# Designing a minibinder against a putative Fis-like DNA-binding protein

The target is a putative Fis-like DNA-binding protein from Alphaproteobacteria, and the sequence used here may be one domain of it. The site is a largely helical surface with a loop running between two of its helices.

Target sequence: MRQENNNLSKLITTCLQEYFKSLKGQAPAANLYENIIQTVEQPLISEILKLTDNNQRKAAEILGMNRNTLRKKMIALGLSSGHNTDKIHVLKKAS

Starting minibinder, 91 residues: SSNLSEEEIEKLLMALLKFLFKDALNAFAKEREEAAKKGEPGYSEENIERAEKFWEKLYEKVKGYDEKLAEKLGKELRRLYEEYKKRIESQ

The predicted pose of the binder on its target:
């Protein structure tokens, strides 16, 4: 097994360091943790749902979370649940 | 099947890096707006240079990881940078 995750983690670390340097002591935007997590979680969950043909139970298994947790994240991220409904509301947390 | 493909990892990385760049540009623009409120123009040339330096640093880090990914990133960041320049120049 290659250490590809270690190389990616180092890349992310150095990019975060450059981001903080670019701010020159300015505070990052509010909700930085939540924004970064949602930014990464959205493509992650979306791609796993595609991989499992919108099978939420299988997607939850791959993601390592229970199905209730996945469902809540899908709603918060505005992702389709596979019912092809427009009733899924996007969470209005963004500033 | 339990591991992310290189393409999926690239999508996650691209989303993260674009967010970081966009957030920094927003912070630079906000700093300029606050300077304008004090009756002193922000240093638009300095803020543009900060944005250029930041995207060059991101590009160089990603190039060391994956050169093709760095080229894709560069195109995306250039679009955001040009939008930022227009925003700053219109102030």
């Amino acid at each position: 097994m290659r250490q590809e995750n270690n190389n990616l983690s180092k890349l992310i670390t150095t990019c975060l360091q450059e981001y903080f340097k670019s701010l020159k002591g300015q505070a990052p935007a509010a909700n930085l943790y939540e924004n970064i997590i949602q930014t990464v979680e959205q493509p992650l969950i979306s791609e796993i749902l595609k991989l499992t043909d919108n099978n939420q139970r299988k997607a939850a298994e791959i993601l390592g979370m229970n199905r209730n947790t996945l469902r809540k994240k899908m709603i918060a991220l505005g992702l389709s649940s596979g019912h092809n409904t427009d009733k899924i509301h996007v969470l209005k947390k963004a500033s | 099947s339990s591991n992310l493909s290189e393409e999926e990892i690239e999508k996650l990385l691209m989303a993260l890096l674009k967010f970081l760049f966009k957030d920094a540009l927003n912070a630079f623009a906000k700093e300029r707006e606050e300077a304008a409120k004090k009756g002193e123009p922000g240093y638009s040339e300095e803020n543009i240079e900060r944005a250029e330096k930041f995207w060059e640093k991101l590009y160089e880090k990603v190039k060391g990881y994956d050169e093709k990914l760095a080229e894709k990133l560069g195109k995306e960041l250039r679009r955001l940078y040009e939008e930022y320049k227009k925003r700053i120049e219109s102030q």

All structures and effects on binding described here come from computational prediction, not laboratory measurement.

The binder's first helix lies against target residues from Leu8 to Glu47, including the loop around Gln26. Its second helix follows the target from Asn7 to that loop. Each round edits the best binder so far, called the current lead.

## The loop and the ends of the interface

Round 1 changes binder Ala27 to Val. The alanine makes a backbone hydrogen bond to target Gln26. If the binder takes on this edit, its engagement with the target is predicted to be enhanced. Val27 rests against target Leu23, Gln26, Pro28 and Ala29. Binder Asp23 gains hydrogen bonds to the backbone of target Ala29 and Ala30, while binder Arg50 loses one to Gln26. The larger nonpolar side chain probably fills space beside the loop that a methyl group leaves open. This variant becomes the current lead.

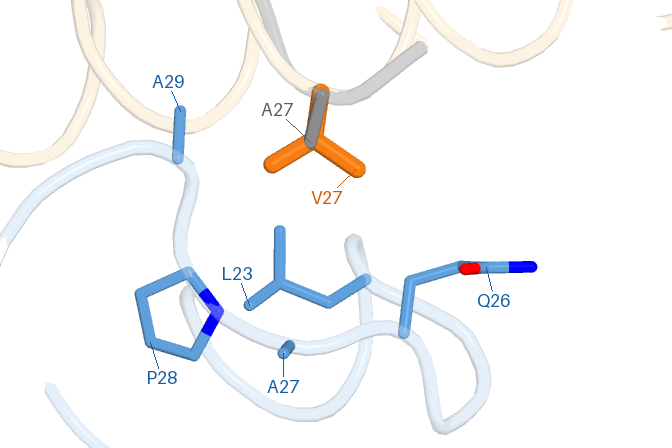
Binder Ala27 to Val, with the old side chain in gray, the new one in orange, and target Leu23, Gln26, Ala27, Pro28 and Ala29 in blue. Throughout, dashed lines are the polar contacts of just the one model drawn; the discussion ignores those that don't recur across predictions.

Round 2 changes Tyr65 to Gln in the binder's second helix, where the ring covers target Asn7, Leu8 and Leu11. With this edit, the modelled complex holds about as well as before, and the lead keeps its tyrosine. Glutamine reaches only Leu11, which suggests that the other two contacts contribute little.

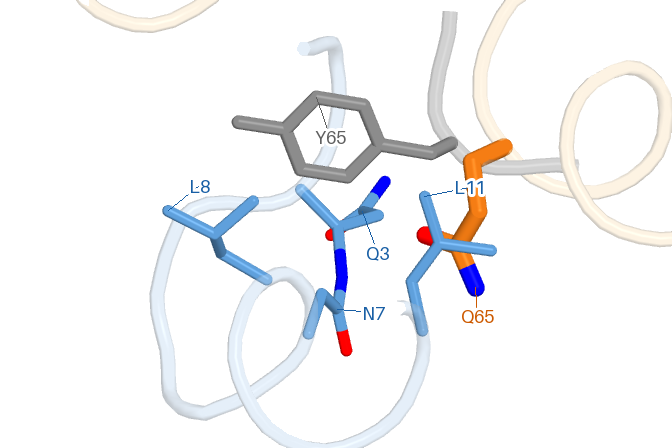
Binder Tyr65 to Gln beside target Gln3, Asn7, Leu8 and Leu11.

Round 3 changes Glu31 to Gln, at a first-helix position that leans on target Gln26. If this edit is introduced, the computed verdict for binding is essentially no change, so the lead stands. Gln31 keeps the contact, and binder Arg50 regains its hydrogen bond to Gln26. The negative charge seems unnecessary beside this neutral partner.

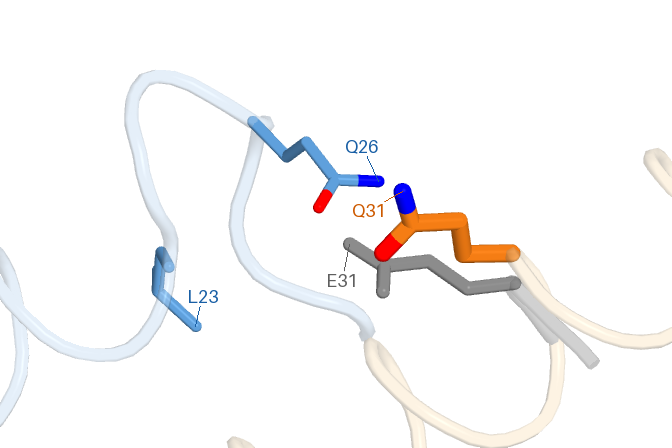
Binder Glu31 to Gln near target Leu23 and Gln26.

## The first helix and its surroundings

Round 4 changes binder Ala15 to Lys. The alanine only grazes target Thr39 and Pro43. Against the target, the edit makes for a worse predicted binder and is dropped. Lys15 forms a hydrogen bond to target Gln42, but binder Leu4 leaves target Leu44, and binder Lys11 loses its salt bridge to target Glu47. Fitting in a long, charged side chain may unsettle the start of the helix at a cost that one new bond cannot repay.

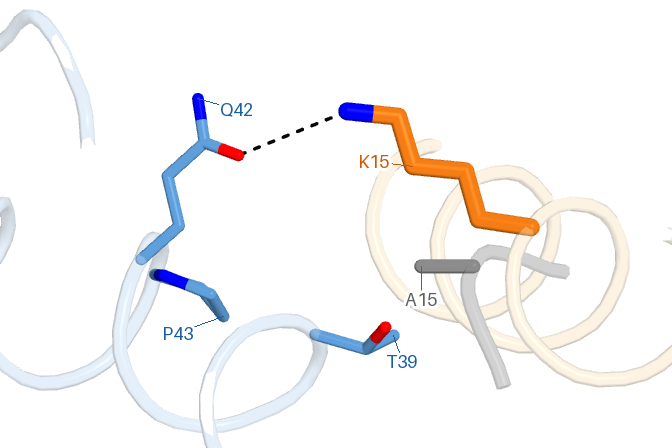
Binder Ala15 to Lys with target Thr39, Gln42 and Pro43.

Round 5 changes binder Leu20 to Trp. The leucine sits mid-interface against target Leu16 and Tyr19. If the binder takes on the tryptophan, its engagement is expected to be severely impaired, and the lead keeps Leu20. The prediction finds no reliable placement for this variant, so there are no new contacts to read. The likeliest explanation is that an indole ring is too bulky for a space that suits leucine.

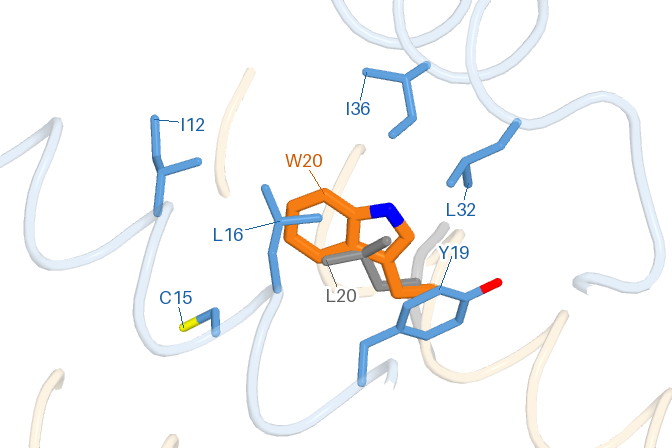
Binder Leu20 to Trp, laid onto the earlier design's pose, among target Ile12, Cys15, Leu16, Tyr19, Leu32 and Ile36.

Round 6 changes binder Val27 to Ile. The valine touches target Leu23, Gln26, Pro28 and Ala29. After this edit, the predicted complex remains about as strong, and Val27 stays. Isoleucine retains Leu23 and Pro28, and binder Glu31 gains a hydrogen bond to target Gln26, while binder Asp23 loses its hold on target Ala29 and Ala30. The benefit of a branched residue here may therefore lie mainly in covering Leu23 and Pro28, which both versions do.

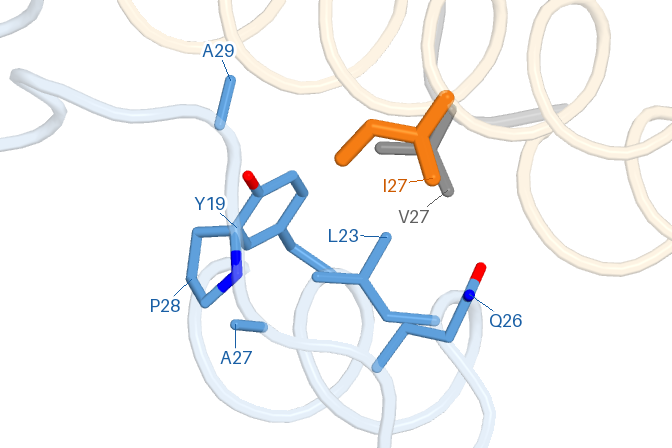
Binder Val27 to Ile beside target Tyr19, Leu23 and the loop from Gln26 to Ala29.

Round 7 changes binder Phe19 to Ser and Asp23 to Ser. The phenylalanine nestles against target Leu32, Asn35, Ile36 and Thr39, while the aspartate hydrogen-bonds to target Tyr19 and the backbone of Ala29 and Ala30. Owing to these edits, the modelled complex weakens greatly, and neither is kept. No dependable binding arrangement emerges. Serine is probably too small to replace the ring's packing and may not sustain the carboxylate's bonds, but the two effects cannot be separated here.

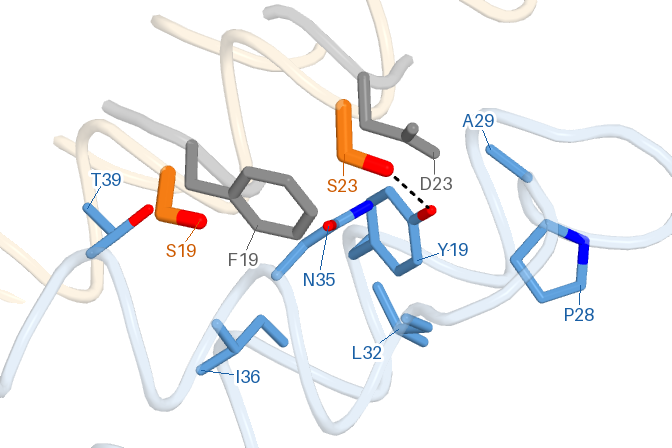
Binder Phe19 to Ser and Asp23 to Ser, with target Tyr19, Pro28, Ala29, Leu32, Asn35, Ile36 and Thr39.

Round 8 pairs binder Phe19 to Ser with Tyr81 to Phe. Phe19 covers the target patch around Leu32 and Ile36, whereas Tyr81, in the third helix, has no lasting target contact. If both edits are introduced, the predicted verdict is severe impairment, and the lead is retained. The binder cannot be placed with confidence. Losing the ring at position 19 is the likelier cause, since that edit alone lies in the interface.

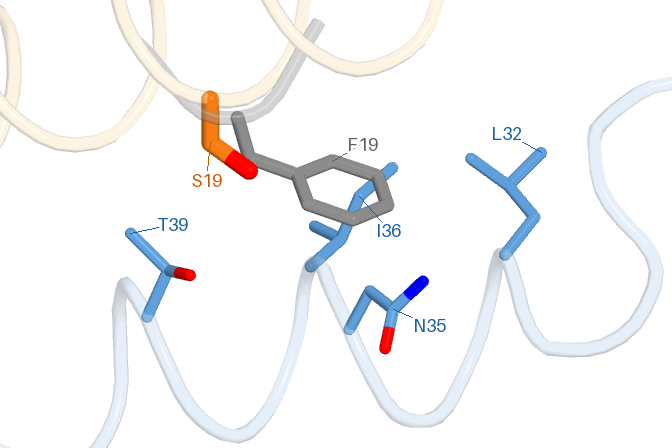
Binder Phe19 to Ser facing target Leu32, Asn35, Ile36 and Thr39.

## Around target Leu44 and Tyr19

Round 9 changes Glu7 to Arg and Leu12 to Val, early in the binder's first helix. Glu7 has no steady partner on the target, and Leu12 meets target Val40, Pro43 and Leu44. Against the target, the pair makes for a better predicted binder, and both edits join the current lead. Val12 touches the same three residues, and Arg7 also lacks a steady partner. Binder Glu8 gains contact with target Ile48, while the salt bridge from binder Lys11 is lost. The smaller valine may let the helix settle differently, or the charge reversal may help at a distance, but neither edit can be credited alone.

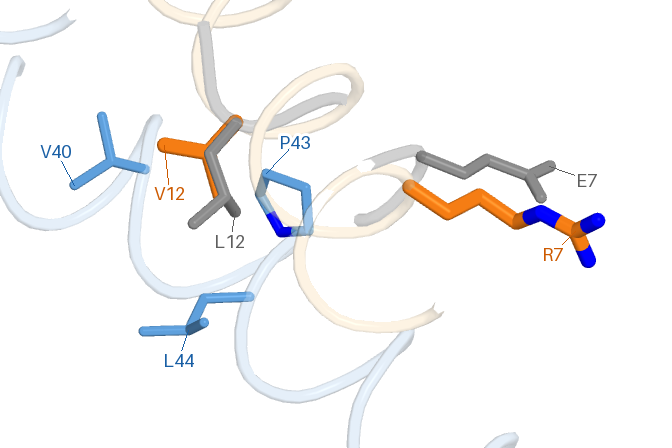
Binder Glu7 to Arg and Leu12 to Val, with target Val40, Pro43 and Leu44.

Round 10 changes Phe54 to Leu in the binder's second helix, where the ring lies over target Glu18, Tyr19 and Ser22. If the binder takes on the leucine, its engagement is predicted to be preserved, and the lead does not change. Leu54 keeps Glu18 and Ser22 but no longer reaches Tyr19, and binder Arg50 loses a hydrogen bond to the backbone of target Leu23. A smaller nonpolar group appears to suffice.

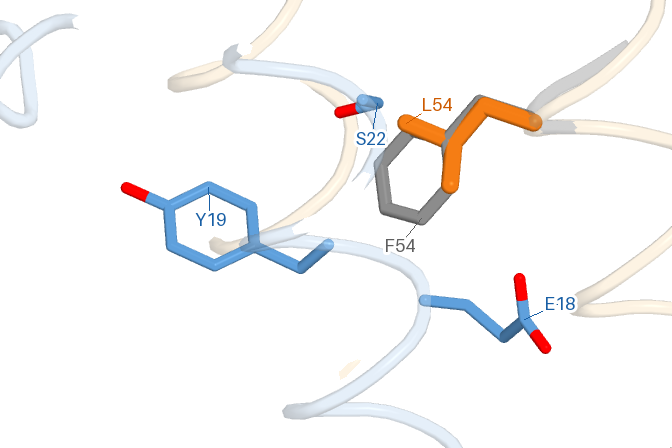
Binder Phe54 to Leu over target Glu18, Tyr19 and Ser22.

Round 11 changes binder Glu8 to Ile. The glutamate lies against target Glu47 and Ile48. Owing to this edit, the computed complex strengthens, and Ile8 enters the current lead. It contacts target Leu44 and Glu47, and binder Lys11 recovers its salt bridge to Glu47. Farther away, binder Phe19 picks up target Ala30, and binder Arg50 loses its bond to the backbone of target Leu23. Isoleucine plausibly helps by removing a negative charge beside Glu47 and by offering Leu44 a nonpolar neighbor.

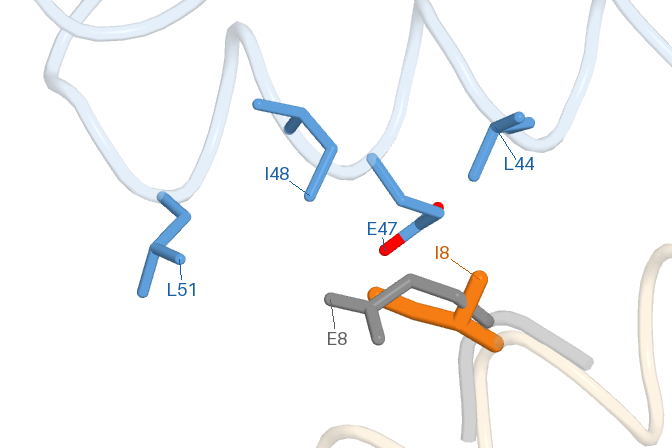
Binder Glu8 to Ile beside target Leu44, Glu47, Ile48 and Leu51.

Round 12 changes binder Phe19 to Asn and Ala24 to Arg. Phe19 touches target Ala30, Leu32, Asn35 and Ile36, and Ala24 touches target Tyr19. If these edits are introduced, the expected verdict for binding is a large impairment, so both are discarded. Asn19 meets only target Thr39. Arg24 contacts target Tyr19, Ser22 and Leu23 and hydrogen-bonds to Ser22. Binder Leu16 gains target Val40, but binder Asp23 loses its grip on the loop. The new contacts apparently cannot offset the lost aromatic packing, although the bulky arginine may do harm of its own.

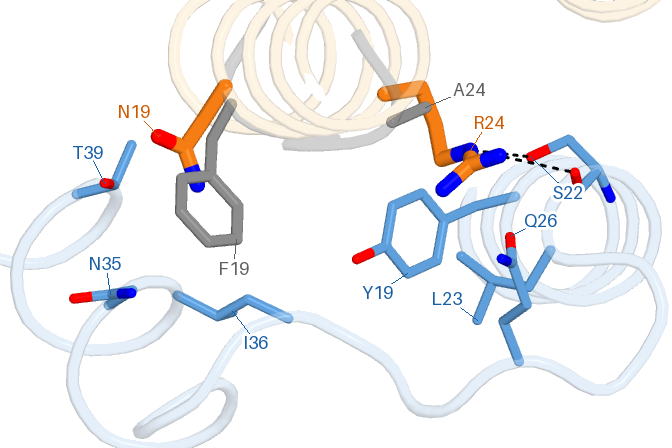
Binder Phe19 to Asn and Ala24 to Arg, with target Tyr19, Ser22, Leu23, Gln26, Asn35, Ile36 and Thr39.

## The second helix and positions outside the contact surface

Round 13 changes binder Tyr65 to Phe, removing the hydroxyl from the ring that covers target Asn7, Leu8 and Leu11. Against the target, this makes for an essentially unchanged binder in the prediction, and it is not carried forward. All three contacts persist. Together with the glutamine variant, this suggests a tolerant position at the edge of the site.

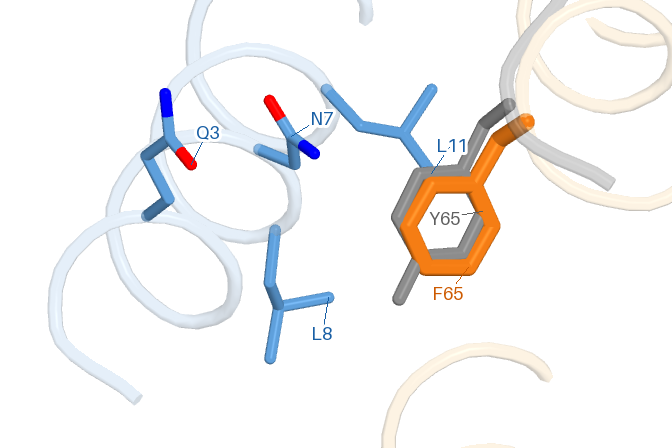
Binder Tyr65 to Phe beside target Gln3, Asn7, Leu8 and Leu11.

Round 14 changes Lys22 to Ile in the binder's first helix and Lys53 to Asn in its second. Neither lysine is in regular contact with the target. If the binder takes on both edits, its modelled engagement is preserved, and the lead stays as it is. The replacements also make no steady contact, which probably explains the result. The salt bridge from binder Lys11 to target Glu47 disappears without evident cost.

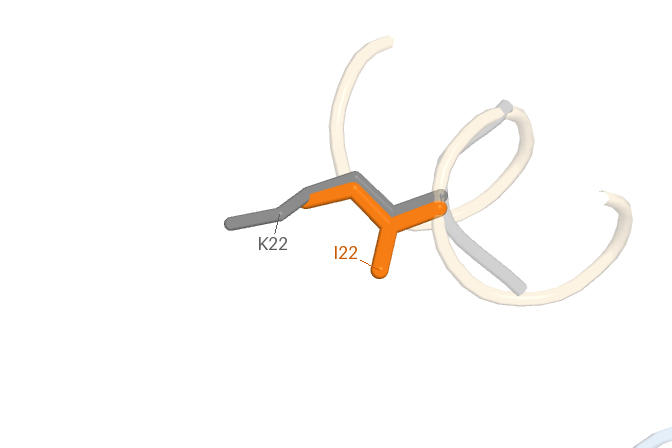
Binder Lys22 to Ile, with no target residue close enough to be drawn.

Round 15 tries binder Phe54 to Leu in a lead that now carries Ile8. The ring still covers target Glu18, Tyr19 and Ser22. With this edit, the predicted complex holds much as before, and Phe54 remains. Leucine again gives up Tyr19, while binder Lys61 gains contact with target Cys15. The ring seems dispensable in both backgrounds.

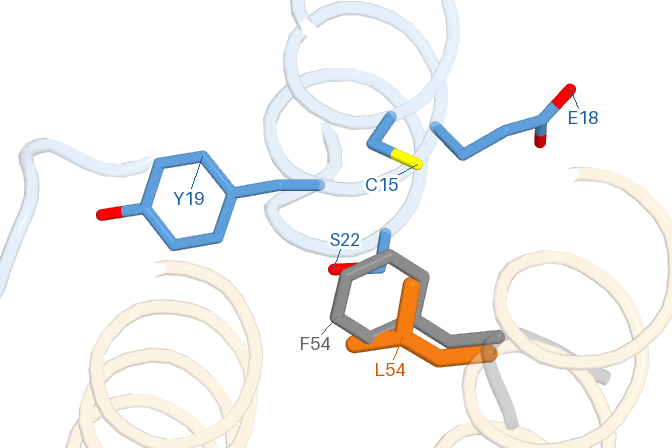
Binder Phe54 to Leu with target Cys15, Glu18, Tyr19 and Ser22.

Round 16 changes only Tyr81 to Phe, at a position in the binder's third helix with no lasting target contact. If this edit is introduced, the computed verdict is no appreciable change, and the lead is kept. Phe81 likewise has no steady partner. This points more firmly to Phe19 to Ser as the damaging edit in round 8.

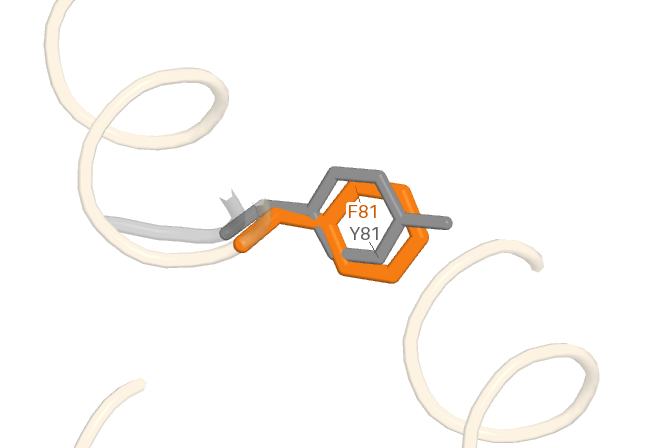
Binder Tyr81 to Phe, with no target residue near enough to show.

Round 17 changes binder Phe54 to Tyr, adding a hydroxyl to the ring over target Glu18, Tyr19 and Ser22. Against the target, the edit makes for a binder of similar predicted strength and is not adopted. Tyr54 keeps all three contacts. Binder Leu16 gains target Val40, and binder Arg50 bonds to the backbone of target Leu23. Meanwhile, binder Lys11 loses its salt bridge, and binder Phe19 and Asp23 lose target Ala30. Covering Glu18 and Ser22, as all three side chains tried here do, may be enough.

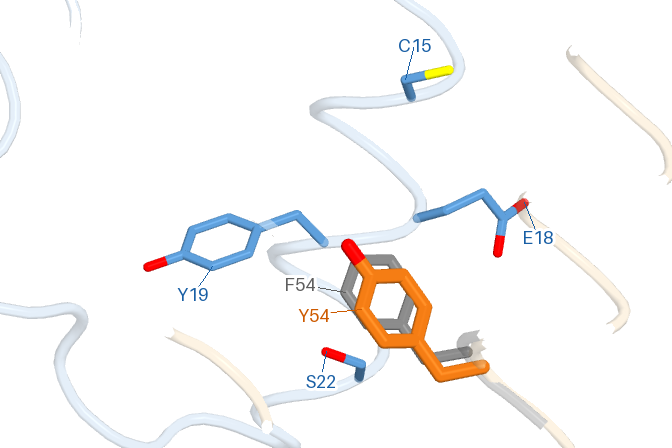
Binder Phe54 to Tyr with target Cys15, Glu18, Tyr19 and Ser22.

Round 18 changes Leu58 to Asn in the binder's second helix, where the leucine presses against target Cys15. If the binder takes on the asparagine, its engagement is predicted to be greatly impaired, and the lead keeps Leu58. Asn58 merely brushes target Cys15 and Glu18. Binder Phe19 and Asp23 lose target Ala30 and binder Val27 loses target Pro28, though binder Glu31 gains a hydrogen bond to target Gln26. A polar amide probably fits this nonpolar spot poorly, and asparagine may also destabilize the helix.

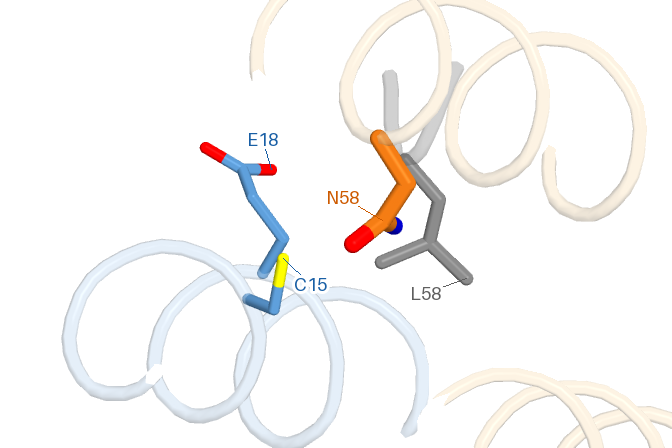
Binder Leu58 to Asn beside target Cys15 and Glu18.

## The interface as a whole

The best design is the lead from round 11, which carries Glu7 to Arg, Glu8 to Ile, Leu12 to Val and Ala27 to Val. It is predicted to bind far better than the starting design, and its interface is modelled with confidence.

Final sequence: SSNLSERIIEKVLMALLKFLFKDALNVFAKEREEAAKKGEPGYSEENIERAEKFWEKLYEKVKGYDEKLAEKLGKELRRLYEEYKKRIESQ

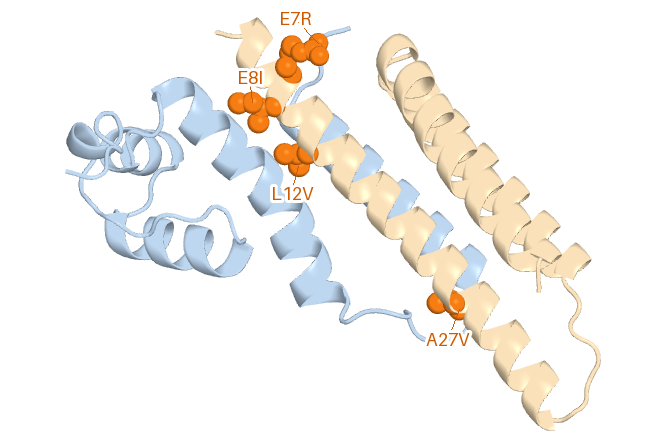
The final complex, with the target in pale blue, the binder in pale orange and the side chains that differ from the start as orange spheres.

The predictions favor a binder with a well-fitted nonpolar center: Phe19 against target Leu32 and Ile36, Leu20 against target Leu16 and Tyr19, and Leu58 against target Cys15. Binder Ile9, Leu13, Leu16 and Leu17 extend this surface but are untested. Binder Asp23 links target Tyr19 to the loop backbone, though its own contribution is not isolated.

Toward the ends of the first helix, the predictions favor branched nonpolar side chains: valine or isoleucine at binder position 27, over target Leu23 and Pro28, and isoleucine in place of an acid at position 8, beside target Leu44 and Glu47. Binder Arg7 and Val12 are supported only as a pair, and positions 31, 54 and 65 accept every replacement tried.

The edits to avoid, by these predictions, are small polar residues at binder position 19, asparagine at 58, tryptophan at 20 and lysine at 15. On this target, keeping the nonpolar fit appears to matter more than adding a hydrogen bond or preserving the salt bridge to Glu47.